Substitutions in a nanobody designed against PevD1

The target was the effector protein PevD1 from Verticillium dahliae.

Target sequence: APASPGSTGAPPDPNMYENIDIADFNVRKGEDGTIKYVNFKLSGDDADGLLCEAQNPGLPSNVITCGESKYRFALSSGKQYEFALSLYHELGLAVGFYGTGEIFTHCRAGGLGDFICQQQNPTTIVIDSLPDAPAEA

Starting nanobody, numbered sequentially along the chain: QLQLVESGGGLVQAGGSMRLSCAASGSIIGYVMGWHRQAPGKQRELVAAIDGGRTEYDDSVKGRFTISRDNTKNTVYLQMNSLKVEDTAVYYCARIDRDPGWKHYWGQGTQVTVSS

The two are predicted to dock like this:
């Protein structure tokens, strides 16, 4: 195993991270912007094409578990693009990876006044334990 | 604003027992609580965690340490039995908020010194 960084309080190990590939992200939304359904496939260290989905999740959503896995997500508005995903990988009771990325989508009419917004580009979101949200900030 | 205050540390002989307490200024229900320790010259390491009825322990303390909680007192305990000199460290209580992003709220720590 590699040597631990210095003797100071436990900074996250910069080599501890996970690349999460997001595929087939899509959202059905109503004319008023209400999110009716979100789904995507998640691939990472412990998943290959895992379905993540929610009916009527809200925007921003609560944190939602993907199937019966240790992966979770939350949907929110992005700064540059309409949608962002926050992703979680629970590794233990007190240990996990976290990260946020935006998904570029194109929306088209989906019938009955709804729109279907579909992912346009391959997207990888890095999750880690680094402290852009940690208690030490 | 959450405050966590550890107590119960001190000097103990090897083979002895000690119980640490961590009093929270607010509710701990629904949160992961943990005990961490930091020996001189070493990184802070997770010792034990509790989330509802589930517990997890570092291998070095399994069978000797027990984490528990009393939700009515907003208090978490670490019972430490069969103490070894290598258990000497400052012990920190933490509340860990998985949402958002595994944020940790730390106490000030309590010193545990195990003498041979």

All structures were computer models, and all effects on binding were predicted from them rather than measured.

1. The first mutant carried His104Trp in the nanobody's CDR3, where the histidine only grazed the target's Ala94 and Ala135. It scored below the starting design, which remained the template. The mutant could not be placed reliably on the target, so no contacts were available to explain the loss.

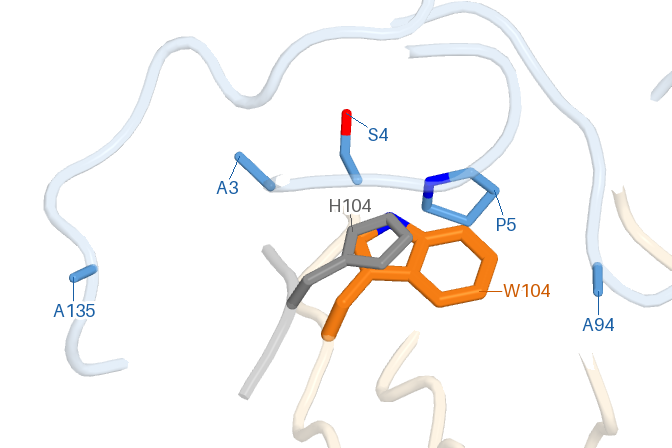
His104Trp near target Ala94 and Ala135, with the old side chain in gray, the new one in orange and target residues in blue. Dashes in these pictures mark polar contacts in a single prediction; a bond that most other predictions lack is treated as absent in the text.

2. Arg98Trp replaced a CDR3 arginine that lay against target Leu93 and hydrogen-bonded to its backbone. Predicted affinity rose slightly, and this mutant became the template. The nanobody shifted, with Trp98 resting against target Val63, Arg72 and Tyr88. Binder Asp99 moved its packing from Val63 to Tyr88, while Pro100 reached target Tyr98 and Trp102 reached target His89. The broad indole ring probably suited this partly nonpolar patch, although the neighbors' new contacts may also have helped.

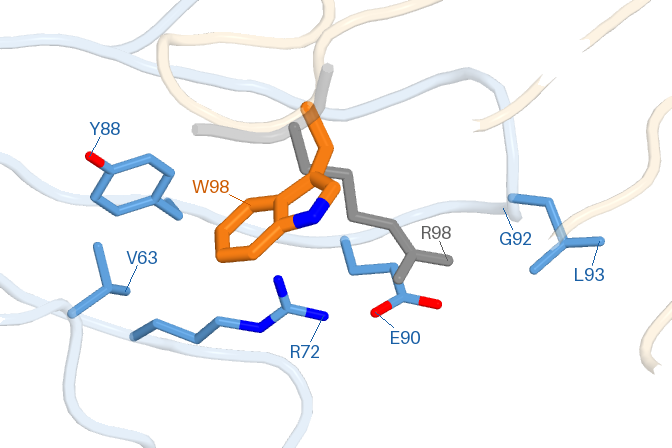
Arg98Trp with target Val63, Arg72, Tyr88 and Leu93.

3. In CDR2, Arg54Glu reversed the charge of a side chain that touched target Leu93. Computed binding went down sharply, and the template was kept. No dependable binding arrangement emerged, and the Leu93 contact alone did not account for so large a drop.

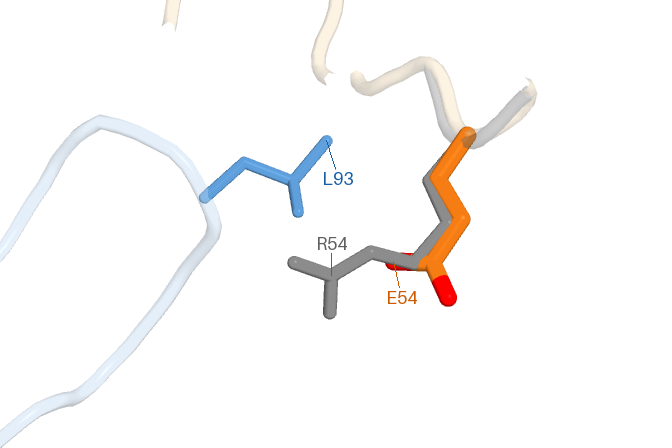
Arg54Glu beside target Leu93, with the old binder overlaid on the new pose.

4. Pro100Arg exchanged the CDR3 proline that sat against target Tyr98. The modelled interaction got stronger, and the substitution was carried forward. Arg100 itself made no lasting contact with the target, but the nanobody moved. Its Asp99 traded its earlier contacts with target Tyr88 for a backbone hydrogen bond, its Arg54 approached target Arg72, and its Val32 left target Ala94. The benefit was probably indirect: proline restricts the backbone, and removing it may have let the loop settle differently.

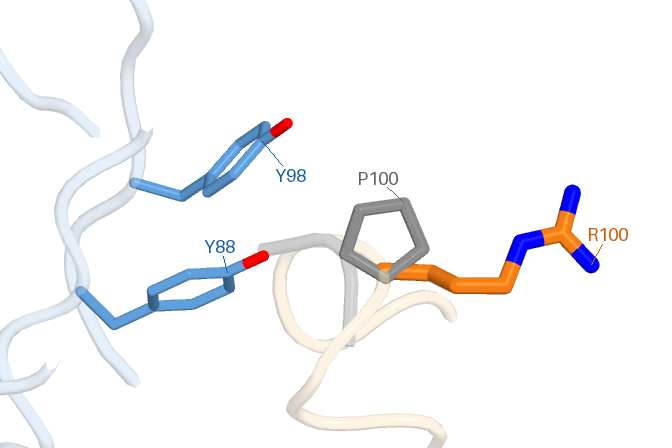
Pro100Arg with target Tyr88 and Tyr98.

5. Arg54Glu was tried again on the new template. Here Arg54 touched target Leu93 and formed a salt bridge with Glu90, while lying near the positively charged Lys70 and Arg72. Predicted affinity fell, so arginine stayed. Glu54 kept only the Leu93 contact. In a shifted pose, binder Gln38 and Arg44 reached target Ala1, and Trp102 lost target His89. The salt bridge was probably worth more than any relief from the nearby positive charges.

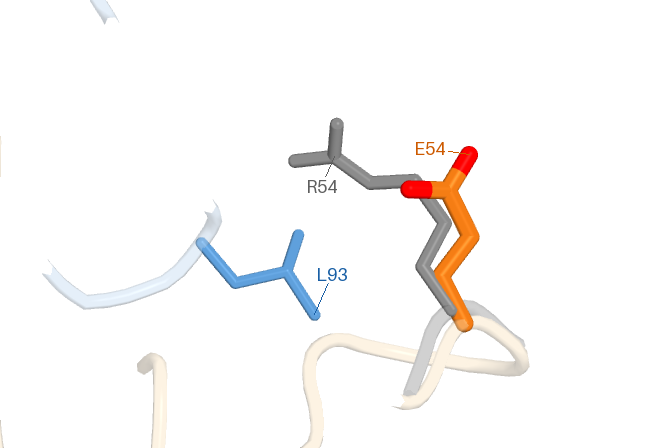
Arg54Glu and target Leu93, with the previous binder superimposed on the new pose.

6. His104Tyr changed a CDR3 histidine that by now touched target Asp132 and hydrogen-bonded to it. The mutant scored about level with the template and was not adopted. Tyr104 bonded to the backbone of target Ala94 and lay against Pro131 and Ala133. Binder Gln43 and Trp106 also gained contacts, while Ile96 lost its contact with Ala94. Gains and losses appeared to cancel.

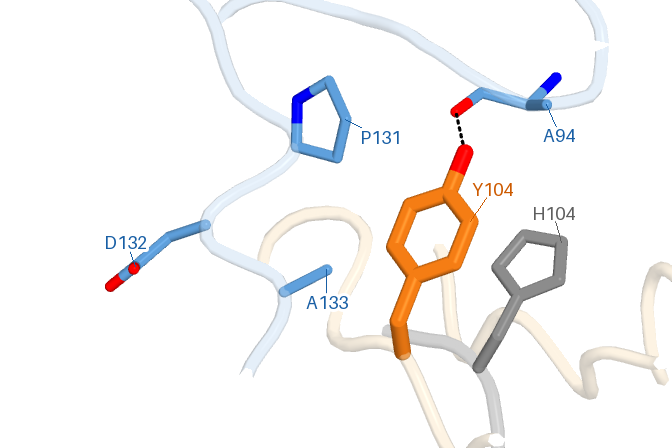
His104Tyr with target Ala94, Pro131, Asp132 and Ala133.

7. Arg54Ile put a branched, nonpolar side chain in place of the CDR2 arginine that paired with target Glu90 and touched Leu93. Computed binding went down, leaving the template unchanged. Isoleucine preserved the Leu93 contact but could not form a salt bridge. Since neutral and acidic replacements both lost ground, the missing link to Glu90 was a likelier common cause than repulsion from an added negative charge.

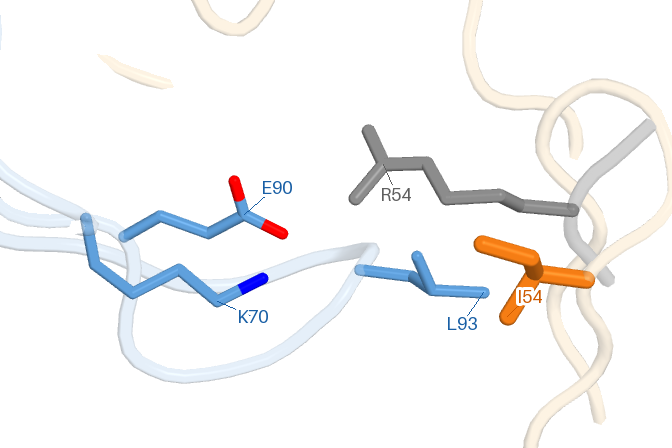
Arg54Ile with target Lys70, Glu90 and Leu93.

8. Nearby in CDR2, Glu56Trp replaced a glutamate that lay along target Gly92 and Leu93 and hydrogen-bonded to the Leu93 backbone. The modelled interaction got weaker, and the substitution was dropped. Trp56 still touched Leu93, but the hydrogen bond and the Gly92 contact were gone. Binder Val32 took over from Leu46 at target Ala94, and Trp98 lost target Tyr88. A larger nonpolar surface apparently could not make up for a well-placed hydrogen bond acceptor.

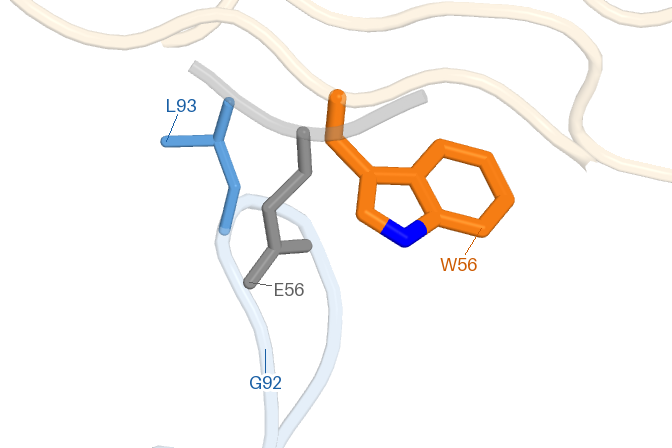
Glu56Trp beside target Gly92 and Leu93.

9. Asp99Leu altered a CDR3 residue whose only steady contact was a backbone hydrogen bond with target Tyr88. This mutant scored above the template and took its place. The pose shifted, and Leu99 retained the hydrogen bond while adding contact with target Val63. A backbone bond needs no particular side chain, so the gain plausibly came from covering the nonpolar valine, from removing a charge beside it, or both.

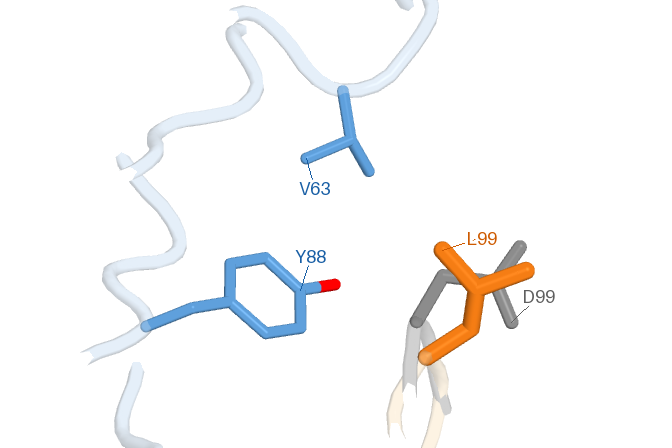
Asp99Leu with target Val63 and Tyr88.

10. At the same position, Leu99His exchanged the leucine that touched target Val63 and held the backbone bond with Tyr88. Predicted affinity was essentially unchanged, and leucine was retained. Histidine made both of the same contacts, while framework residues Gln43 and Leu46 picked up others near the target's N-terminus. The position seemed able to accept quite different, largely uncharged side chains that reached Val63.

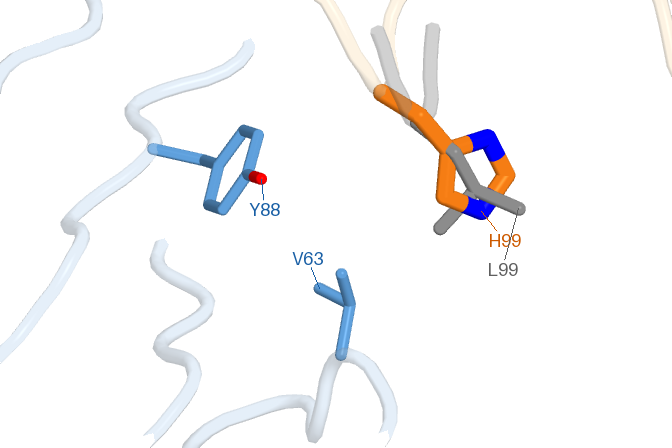
Leu99His next to target Val63 and Tyr88.

11. Trp98Arg restored the original CDR3 residue, removing the ring that rested on target Val63, Arg72 and Tyr88. Computed binding went down, so tryptophan stayed. As the nanobody shifted, Arg98 formed a salt bridge with target Glu90 but also lay close to the like-charged Arg72. Binder Leu46 and Glu56 gained contacts with target Gly9 and Thr8, respectively. These additions apparently did not repay the lost aromatic packing, in agreement with the second mutant.

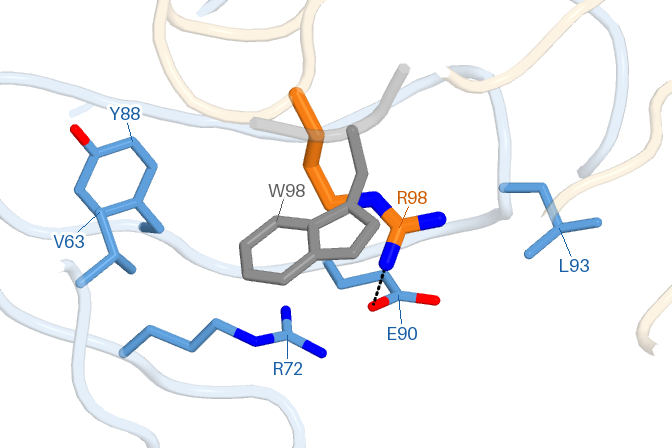
Trp98Arg with target Val63, Arg72, Tyr88 and Glu90.

12. Gly101Ile added a bulky side chain at a CDR3 glycine that only brushed target Tyr98. The mutant scored far below the template and was set aside. Its position on the target was uncertain, so contacts offered no explanation. Glycine can adopt backbone angles that isoleucine cannot, and the loop may have needed that freedom or lacked room for a side chain.

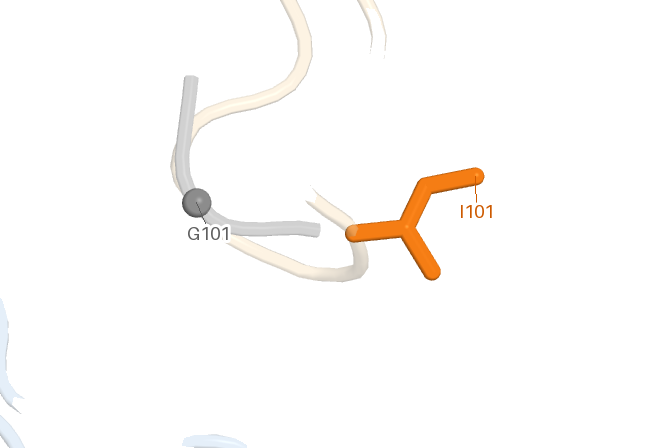
Gly101Ile with the old binder overlaid on the new pose and no target residue near enough to be drawn.

13. Trp102Phe put a smaller aromatic ring in place of a CDR3 tryptophan that touched target Tyr88, His89, Glu90 and the stretch from Ala94 to Phe97, and hydrogen-bonded to the Leu93 backbone. Predicted affinity fell steeply, and the template stood. The modelling gave no trustworthy complex. Phenylalanine covers less surface and lacks the indole NH, and either difference could have mattered.

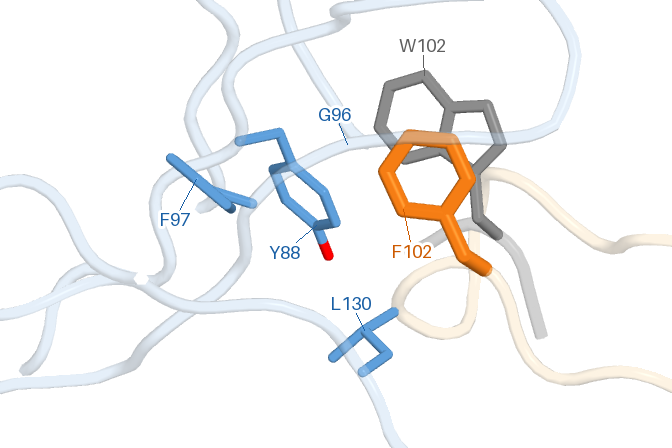
Trp102Phe with target Tyr88, Gly96, Phe97 and Leu130, and the old binder superimposed on the new pose.

14. Trp102Leu swapped the same tryptophan, which spanned the target's strands around Tyr88 and Gly96, for an aliphatic residue. The modelled interaction got much weaker, and tryptophan was kept. Again no binding mode could be assigned with confidence. Hydrophobic character alone seemed insufficient at this site.

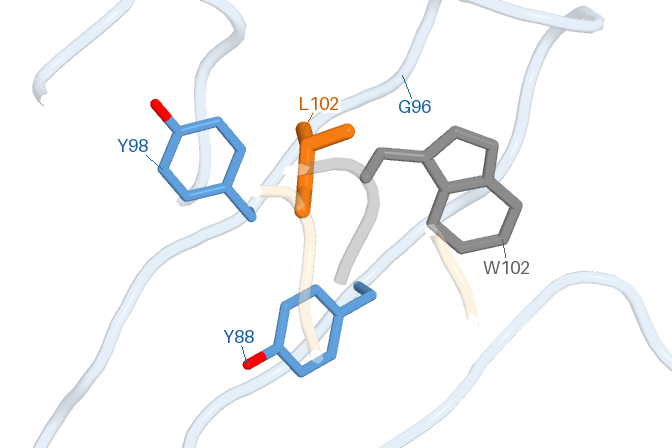
Trp102Leu with target Tyr88, Gly96 and Tyr98, and the old binder aligned to the new pose.

15. Trp102His placed a small ring that can donate a hydrogen bond where tryptophan had covered those strands and bonded to the backbone of target Leu93. Computed binding went down by a wide margin, and the template was retained. This mutant also lacked a well-defined placement. Together, the replacements at position 102 suggested that the site needed the full size of the indole, perhaps along with its hydrogen bond.

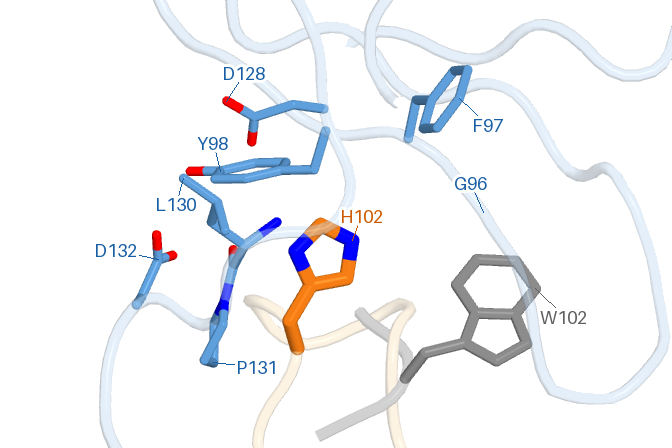
Trp102His with target Gly96, Phe97, Tyr98 and Leu130, and the old binder overlaid on the new pose.

The best design overall was the ninth mutant, which combined Arg98Trp, Asp99Leu and Pro100Arg. It scored far above the starting nanobody, and its interface was predicted with confidence.

Final sequence: QLQLVESGGGLVQAGGSMRLSCAASGSIIGYVMGWHRQAPGKQRELVAAIDGGRTEYDDSVKGRFTISRDNTKNTVYLQMNSLKVEDTAVYYCARIDWLRGWKHYWGQGTQVTVSS

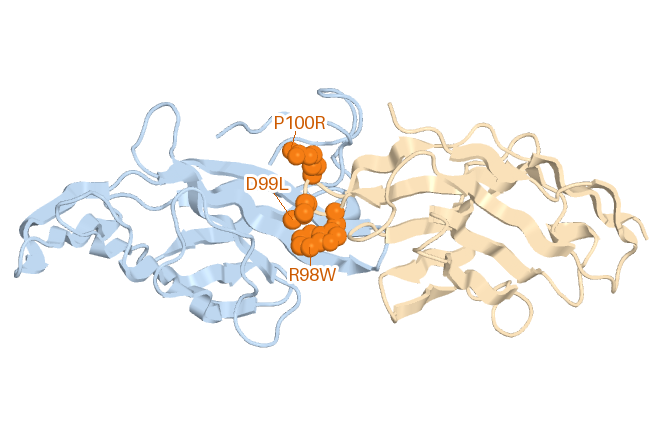
The whole final complex, with the target in pale blue, the binder in pale orange and the side chains that differ from the start as orange spheres.

The predictions favored a binder that surrounded the target's loop at Leu93 and Ala94 and covered the adjoining strands with CDR3. Binder Val32, Ala49 and Asp51 met Leu93, while Leu46 and Ile96 met Ala94, although none of these binder positions was varied. In CDR2, the preferred side chains combined packing with a polar link: arginine at 54 for the salt bridge with target Glu90, and glutamate at 56 for the hydrogen bond to the Leu93 backbone.

In CDR3, the predictions favored tryptophan at 102 across the strands, tryptophan at 98 against target Val63, Arg72 and Tyr88, and leucine or histidine at 99 beside Val63. Glycine at 101 and arginine rather than proline at 100 were also preferred, probably for loop shape. Position 104 tolerated histidine or tyrosine. The changes to avoid were a smaller residue at 102, bulk at 101, tryptophan at 104, a return to arginine at 98, and loss of the polar links at 54 and 56.